# Editing a minibinder against a Cyanovirin-N domain-containing protein

A phenylalanine flanked by an arginine and a tyrosine marked this site, a surface of mostly polar strands and loops. The target was a Cyanovirin-N domain-containing protein from Trichosporon asahii var. asahii, possibly a single domain of it, and the binder was a 67-residue miniprotein. Every structure and outcome here was computed, and none was tested by experiment.

Target sequence: MKYTLALFALTGALAAPSERRQQPNGGGSVIPSTIRLEGTNLCVHAHQFISEVVDSVNLQMCQVTVEDNDKNGAPNAPDQGWISTEQGTEQASYPGWCLGVTGNGQAAIAQCGVESDEIRSSDIVFNGQNLCMAGTRECFAVRQYDDTAGNLFLTDDTGIFANFVFPYLVK

Starting binder: MKIEMPVGDGVVEVDVPDDASAEEALDIADEMFEDFLEENPEYKEAGYKIISAFYDPKKKVWYAKVR

Here is the predicted structure of the unmutated complex.
């Protein structure tokens, strides 16, 4: 038995997160859902795009209850509705715009699949309950300020990865 | 790059390294706000807190909100 296998097993514990993408069932359409920080009433919130300011993403009080979101999703909460697609986590009210991350790790709105000097990635995916940059071991952590607000930042420290609730909803 | 924090009629600013991560910038903002509260006890007594911070990568500026 060679120690190479043992070293691989140790590095295997550091393997990249298992990514998941939700796909529409042929019999229905995926509807938007909130992405909620587990144990809170804070939802991933896209601030309205302003032409001279890159829109930011943070945590704000959820605009729909958990019960309503589980039944009907968030089709009329334009800032808090998200759909998982092959391109990433798409904002429901702005087709073609995805949850992304800036070069310094701030959550942001980005054009899906479009290269930008300001955006490190527009392909943010779930790995379990963690919201991660695709193909990496980097996932969002949360700086929660109080019960009404928080910030998202990308980190490689697995001990502080935030857990989110993002139900798959089909009608 | 800078962190700007509008408070009352003014703006508190501090420089951060151009290569600071979002986590580092948020830590600096927390420290800056704690220093502000020590120097301005009326805001501390009123219970003011940072409630958000966001980064504009085109202007290379952080904006922090306080309430």
């Amino acid at each position: 038995m060679k120690y190479t296998l043992a070293l691989f097993a140790l590095t295997g514990a550091l393997a990249a997160p298992s990514e998941r993408r939700q796909q529409p069932n042929g019999g229905g359409s995926v509807i938007p859902s909130t992405i909620r920080l587990e144990g809170t009433n804070l939802c991933v919130h896209a601030h309205q795009f302003i032409s001279e300011v890159v829109d930011s993403v943070n945590l704000q009080m959820c605009q729909v209850t958990v019960e309503d979101n589980d039944k009907n999703g968030a089709p009329n909460a334009p800032d808090q509705g998200w759909i998982s697609t092959e391109q990433g986590t798409e904002q429901a009210s702005y087709p073609g715009w995805c949850l992304g991350v800036t070069g310094n790790g701030q959550a942001a709105i980005a054009q899906c699949g479009v290269e930008s000097d300001e955006i490190r990635s527009s392909d943010i995916v779930f790995n379990g309950q963690n919201l991660c940059m695709a193909g990496t071991r980097e996932c969002f952590a949360v700086r929660q300020y109080d019960d009404t607000a928080g910030n998202l930042f990308l980190t490689d420290d697995t001990g502080i990865f935030a857990n989110f609730v993002f139900p798959y909803l089909v009608k | 790059m800078k962190i700007e924090m509008p408070v009352g009629d003014g703006v508190v600013e501090v420089d951060v390294p151009d290569d600071a991560s979002a986590e580092e910038a948020l830590d600096i903002a927390d420290e800056m706000f704690e220093d502000f509260l020590e120097e301005n006890p009326e805001y501390k007594e009123a219970g003011y807190k940072i409630i958000s911070a966001f980064y504009d990568p085109k202007k290379k500026v952080w904006y922090a909100k306080v309430r």

At the start, the binder's first helix lay against the target's Asn104, Gly105, Gln106, Arg143 and Phe153, while its third strand ran past the target's Tyr145, Asn151 and Ser56. A script chose the edits, and each variant was made from the running best and compared with it.

## 1. Phe54 to Glu

Changing Phe54 to Glu in the binder's third strand left predicted affinity about level, and the edit was dropped. The ring had rested on the target's Ser56, whereas the carboxylate hydrogen-bonded to Ser56 and Asn58 and touched the target's Val53. The polar bonds may only have offset the lost ring.

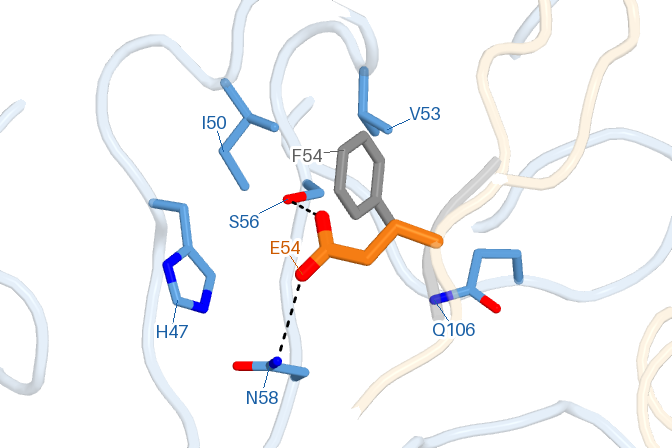
Phe54 to Glu near the target's Ser56 and Asn58, with the old side chain gray, the new one orange and target residues blue. The close-ups each come from a single predicted structure, whose polar contacts are dashed; only those that persist from model to model count as bonds in the text.

## 2. Ala53 to Val, Trp62 to Phe

With Ala53 to Val in the third strand and Trp62 to Phe in the fourth, the variant was predicted to bind better and became the running best. Val53 kept the backbone hydrogen bond to the target's Asn151, while Phe62 only grazed Gln106, where tryptophan had packed. Valine generally suits strands, but neither edit was tested alone.

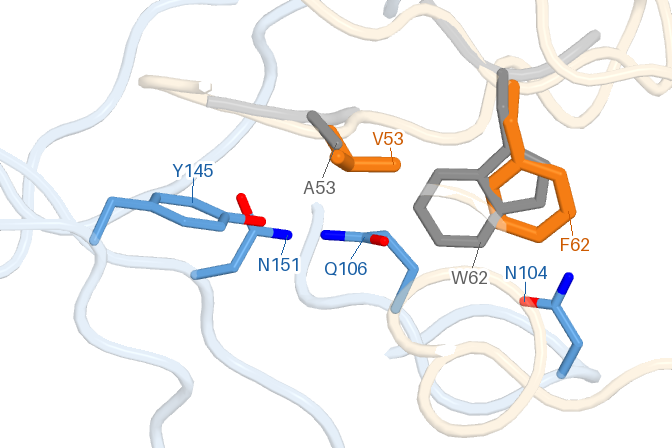
Ala53 to Val and Trp62 to Phe, with the target's Gln106 and Asn151.

## 3. Ala20 to Trp

Ala20 to Trp, in a binder loop, was computed to be unfavorable and was discarded. Both residues merely brushed the target's Asn104, so the large ring found nothing to cover. The contacts did not explain the decline.

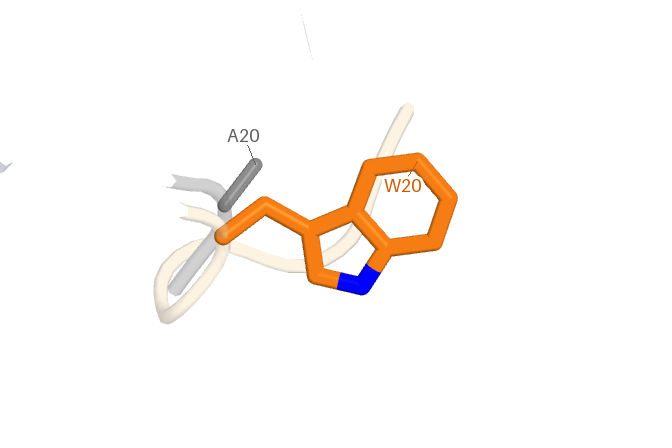
Ala20 to Trp, with no target residue close enough to draw.

## 4. Val53 to Thr, Phe54 to Asn

For Val53 to Thr with Phe54 to Asn, predicted affinity was lower, and the running best stood. Thr53 hydrogen-bonded to the target's Asn58 and Asn151 and touched Tyr145. Asn54 bonded to Ser56 but gave up the ring's packing on Asp55 and Asn58. Extra hydrogen bonds did not guarantee a gain.

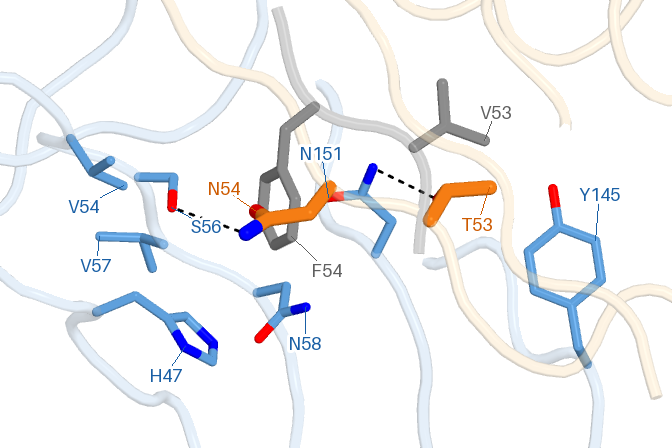
Val53 to Thr and Phe54 to Asn, with the target's Ser56, Asn58 and Asn151.

## 5. Phe54 to Glu

Phe54 to Glu, now alongside Val53 and Phe62, was predicted to bind better and was carried forward. Packing on the target's Asp55 and Asn58 gave way to hydrogen bonds with Ser56 and Asn58, and the binder's Val53 gained a backbone bond to Gln106. Since this edit had been neutral earlier, its value apparently depended on the surrounding binder residues.

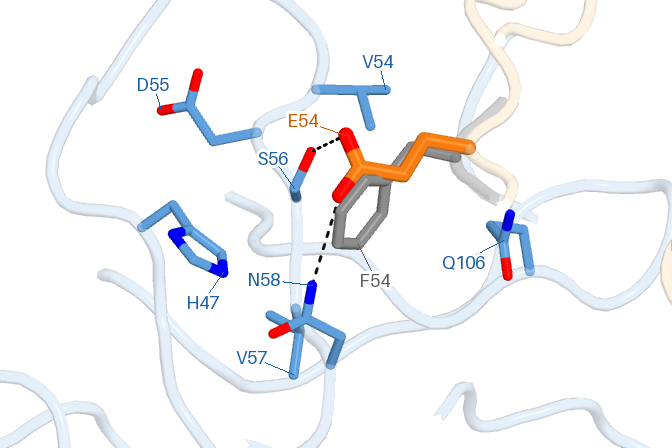
Phe54 to Glu, with the target's Asp55, Ser56 and Asn58.

## 6. Val53 to Phe, Glu54 to Asp

Combining Val53 to Phe with Glu54 to Asp made predicted affinity far lower, and neither was kept. Phe53 lost the backbone bonds to the target's Gln106 and Asn151, and the shorter Asp54 reached Ser56 but not Asn58. The ring may have pushed the strand away, though either edit could have contributed.

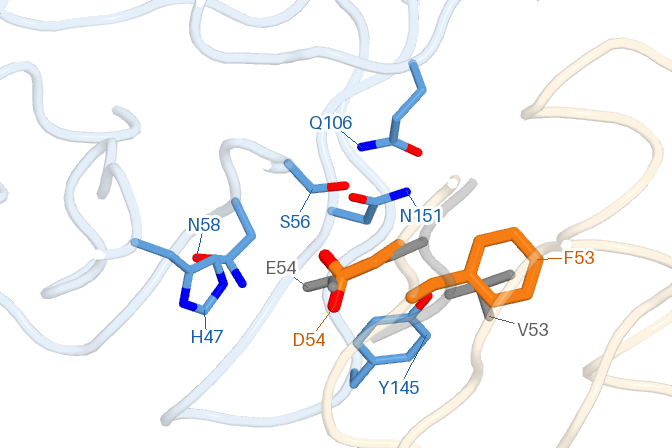
Val53 to Phe and Glu54 to Asp, with the target's Ser56, Asn58, Gln106 and Asn151.

## 7. Ala22 to Asp

Ala22 to Asp, in the first helix, was computed to be strongly unfavorable and was rejected. Alanine had sat against the target's Gly105 and Gln106, its backbone bonded to that of Asn104. The variant could not be placed reliably, perhaps because this close fit left a charge too little access to water.

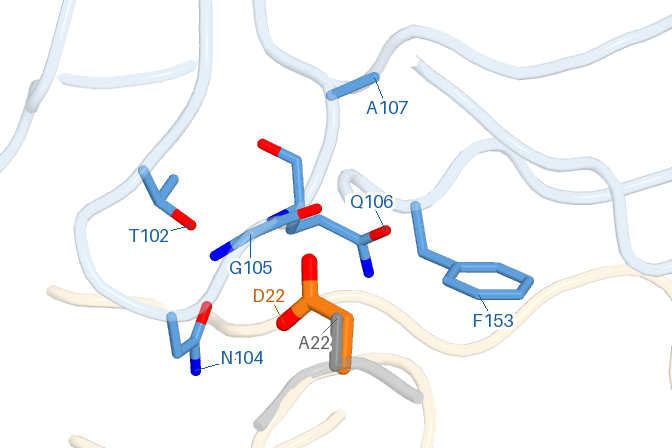
Ala22 to Asp laid onto the earlier design's pose, near the target's Asn104, Gly105 and Gln106.

## 8. Ala20 to Ser, Ser52 to Leu, Glu54 to Val

The variant carrying Ala20 to Ser, Ser52 to Leu and Glu54 to Val was predicted to bind much worse and was set aside. Loop position 20 stayed peripheral. In the strand, Leu52 pressed on the target's Asn58, which serine had only skimmed, and Val54 could not hydrogen-bond to Ser56 or Asn58. Hydrocarbon side chains probably suited this polar patch poorly.

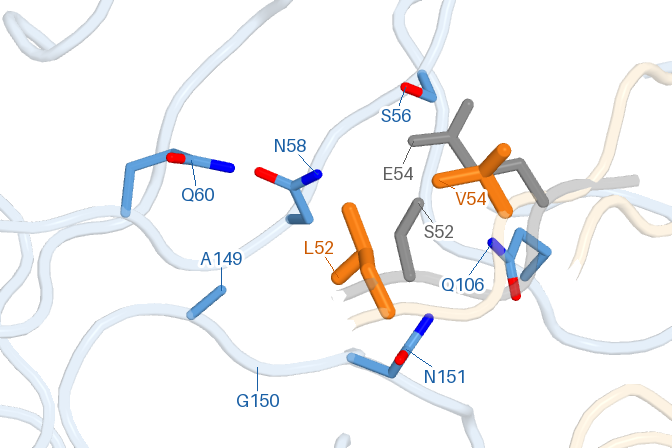
Ser52 to Leu and Glu54 to Val, with the target's Ser56 and Asn58.

## 9. Glu23 to Asp, Lys49 to Arg, Phe62 to Lys

Predicted affinity was far lower after Glu23 to Asp, Lys49 to Arg and Phe62 to Lys, so all were dropped. Previously, helix residue Glu23 had lain on the target's Phe153, strand residue Lys49 had formed a salt bridge with Asp146, and Phe62 had made little contact. No dependable pose emerged, and the cause could not be assigned.

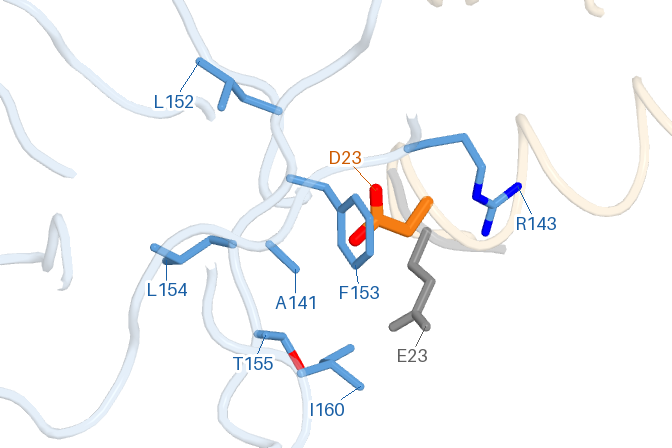
Glu23 to Asp laid onto the earlier design's pose, near the target's Phe153 and Thr155.

## 10. Leu26 to Gln

Leu26 to Gln, in the first helix, was predicted to bind far worse and went no further. Leucine had nestled against the target's Arg143, Asn151 and Phe153, whereas the variant's placement was uncertain. A polar amide was probably a poor cover for the aromatic ring and the arginine's hydrocarbon stem.

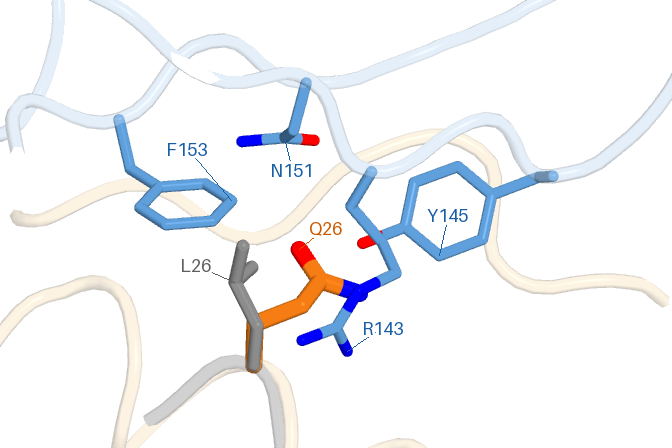
Leu26 to Gln laid onto the earlier design's pose, near the target's Arg143, Asn151 and Phe153.

## 11. Glu54 to Gln

Glu54 to Gln was computed to be unfavorable, and glutamate stayed. The amide kept the hydrogen bond to the target's Ser56 but lost that to Asn58, and the binder's Val53 lost its backbone bond to Gln106. In this pose, a carboxylate seemed better able to bridge the serine and asparagine.

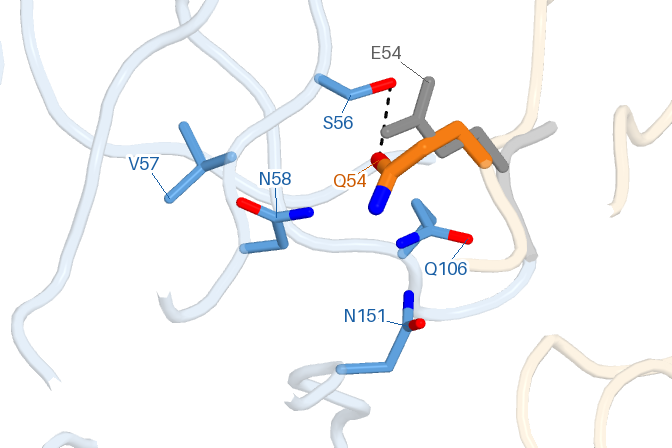
Glu54 to Gln, with the target's Ser56, Asn58 and Gln106.

## 12. Leu26 to Ile

With Leu26 to Ile, predicted affinity was higher, giving a new running best. Isoleucine packed on the same target residues, Arg143, Asn151 and Phe153, while the binder lost the Asp27 salt bridge to Arg143 and the Val53 backbone bond to Gln106. A closer nonpolar fit was plausible, but the contacts alone did not account for the gain.

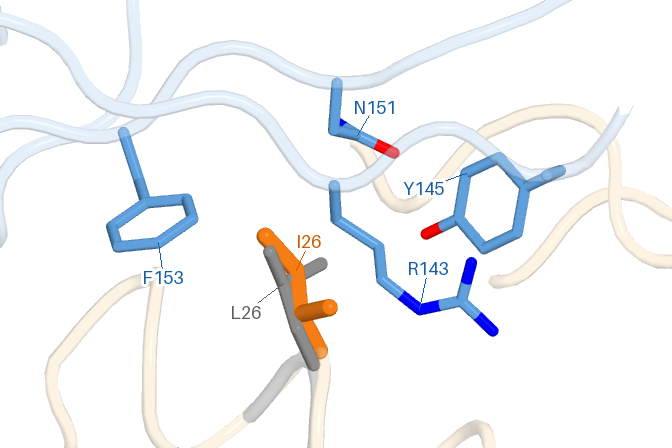
Leu26 to Ile, with the target's Arg143, Asn151 and Phe153.

## 13. Ser52 to Ile

Ser52 to Ile was predicted to bind much worse and was not retained. Serine had made only glancing contact, whereas isoleucine pressed on the target's Asn58, Gly150 and Asn151. Covering polar groups without hydrogen-bonding to them may have outweighed gains elsewhere, including a salt bridge from the binder's Lys49 to Asp146.

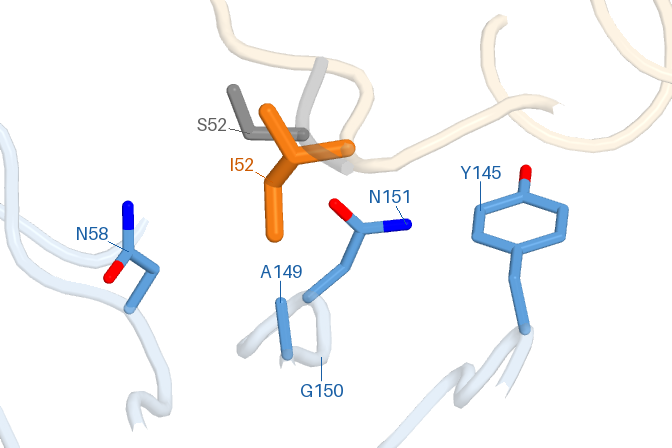
Ser52 to Ile, with the target's Asn58, Gly150 and Asn151.

## 14. Ala22 to Met, Ser52 to Asn, Pro57 to Ile

Together, Ala22 to Met, Ser52 to Asn and Pro57 to Ile were computed to be favorable, and all entered the running best. Met22 preserved alanine's contacts and extended to the target's Phe153, and Asn52 gained a hydrogen bond to Asn151. Loop residue Ile57 still touched Glu118 but left the target's Val54. The binder's Glu23 and Tyr55 also gained bonds to Thr155 and Gln106, respectively. No single edit could be credited.

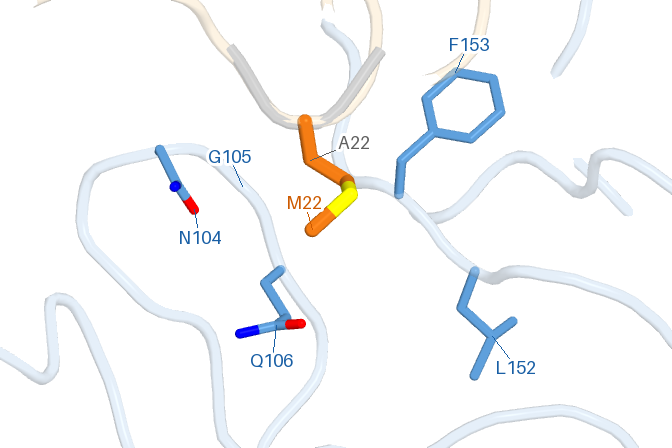
Ala22 to Met, with the target's Asn104, Gly105, Gln106 and Phe153.

## 15. Glu54 to Gln

This time Glu54 to Gln left predicted affinity essentially unchanged, and glutamate remained. By now it hydrogen-bonded only to the target's Ser56, on which glutamine simply rested. With no bond to Asn58 at stake, there was perhaps less to lose.

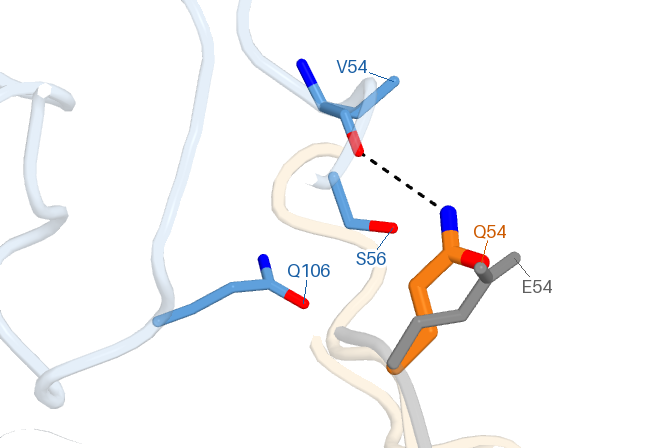
Glu54 to Gln, with the target's Val54, Ser56 and Gln106.

## 16. Lys49 to Ile, Val53 to Ala, Glu54 to Lys

Editing the third strand with Lys49 to Ile, Val53 to Ala and Glu54 to Lys was computed to be highly unfavorable, and the variant was discarded. The original residues had met the target's Asp146, Asn151 and Ser56, respectively. No trustworthy pose remained, so the charge changes could not be separated from the loss of valine.

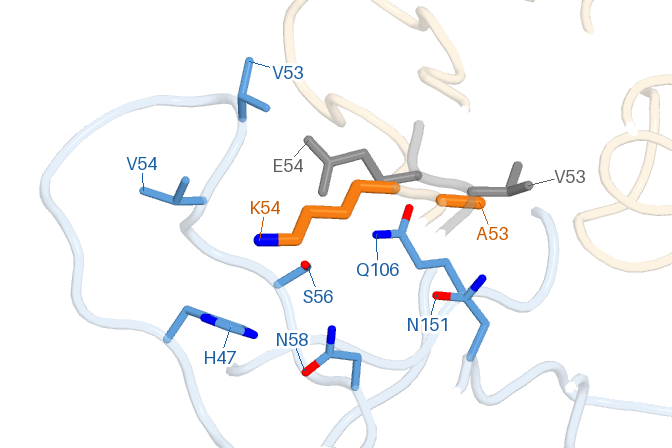
Val53 to Ala and Glu54 to Lys, with the target's Ser56, Asn58 and Asn151.

## 17. Ser21 to Gly, Glu23 to Leu, Val53 to Ala

Ser21 to Gly, Glu23 to Leu and Val53 to Ala gave a far lower predicted affinity, leaving the running best in place. Loop position 21 hardly met the target either way. Leu23 still lay on the target's Phe153 but could not bond to Thr155. Ala53 kept its backbone bond to Asn151, yet the binder's Asn52 and Glu54 lost their hydrogen bonds, suggesting that the strand had shifted.

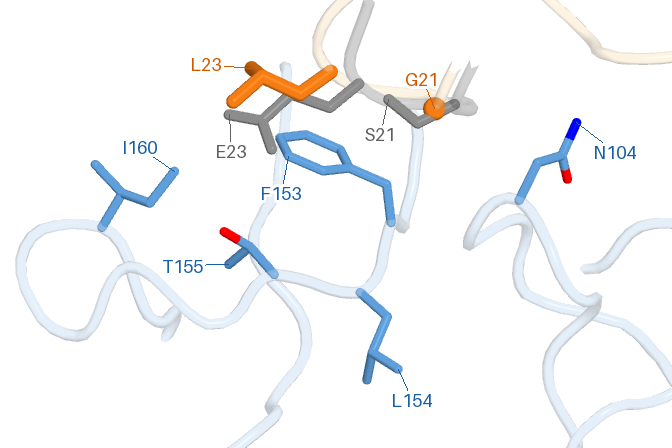
Ser21 to Gly and Glu23 to Leu, with the target's Asn104, Phe153 and Thr155.

## 18. Asn52 to His

Asn52 to His was predicted to bind about equally well and was not adopted. Histidine traded the hydrogen bond to the target's Asn151 for bonds to Asn58 and the Leu59 backbone, while the binder's Glu23 lost its bond to Thr155. The position apparently tolerated a larger side chain that could hydrogen-bond.

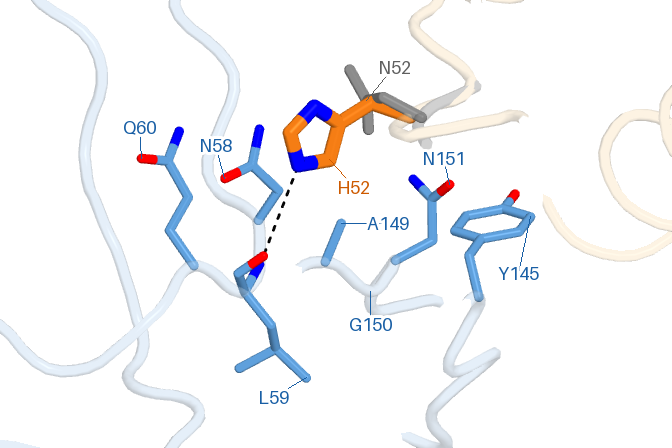
Asn52 to His, with the target's Asn58, Leu59 and Asn151.

## 19. Met22 to Val

Met22 to Val was predicted to bind far worse, so methionine stayed. Valine kept the backbone bond to the target's Asn104 and still reached Phe153. However, the binder's Ile26 and Asn52 lost their contacts with Asn151, and its Glu23 came near the target's like-charged Asp157. Branching close to the backbone may have displaced the helix.

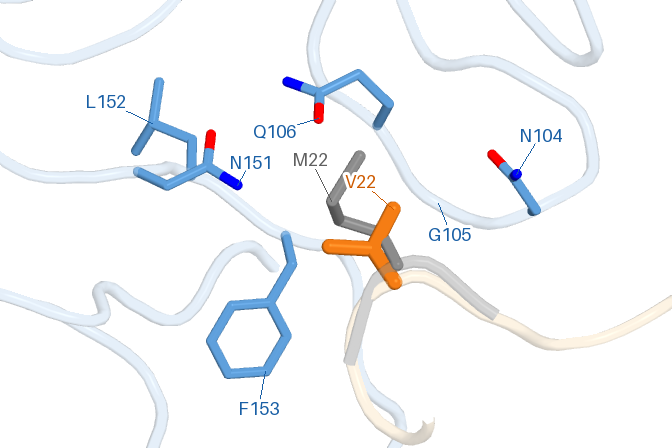
Met22 to Val, with the target's Asn104, Gly105, Gln106 and Phe153.

## What the target wanted

The overall best was variant 14, which was predicted to bind far better than the start and had a confidently modelled interface.

Final binder: MKIEMPVGDGVVEVDVPDDASMEEAIDIADEMFEDFLEENPEYKEAGYKIINVEYDIKKKVFYAKVR

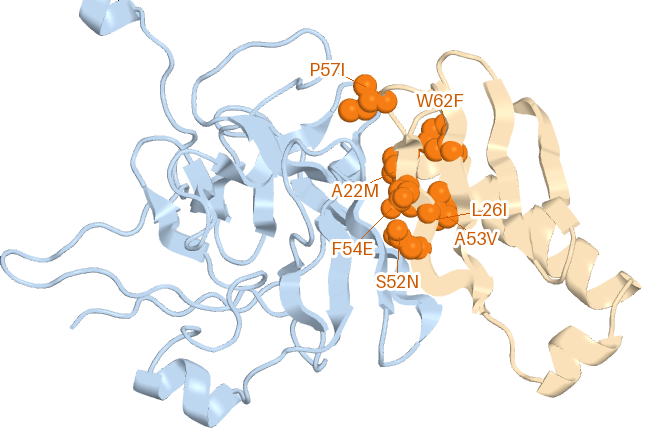
The final complex, with the target pale blue, the binder pale orange and side chains that differ from the start as orange spheres.

On the binder's helix, the predictions favored nonpolar cover for the target's Phe153: Ile at 26, and Met at 22, where Ala was also tolerated. The backbone at 22 bonded to the target's Asn104. Beside this core, the binder's Glu23 reached Thr155 and its Asp30 paired with Arg143, though neither was tested alone.

On the binder's strand, the predictions favored a hydrogen-bonding side chain at 52, either Asn or His, then Val at 53 with its backbone bonded to the target's Asn151. Glu at 54 faced Ser56, and Gln matched it only in the final design. The binder's Lys49, Ile50, Tyr55 and Ile57 completed the interface against the target's Asp146, Tyr145, Asn104 and Glu118, respectively.

The clearest things to avoid were Asp or Val at 22, Gln at 26 and Ile at 52, each computed to be strongly unfavorable on its own. Overall, the predictions favored well-fitted nonpolar side chains over the target's phenylalanine and polar partners for its serine and asparagines.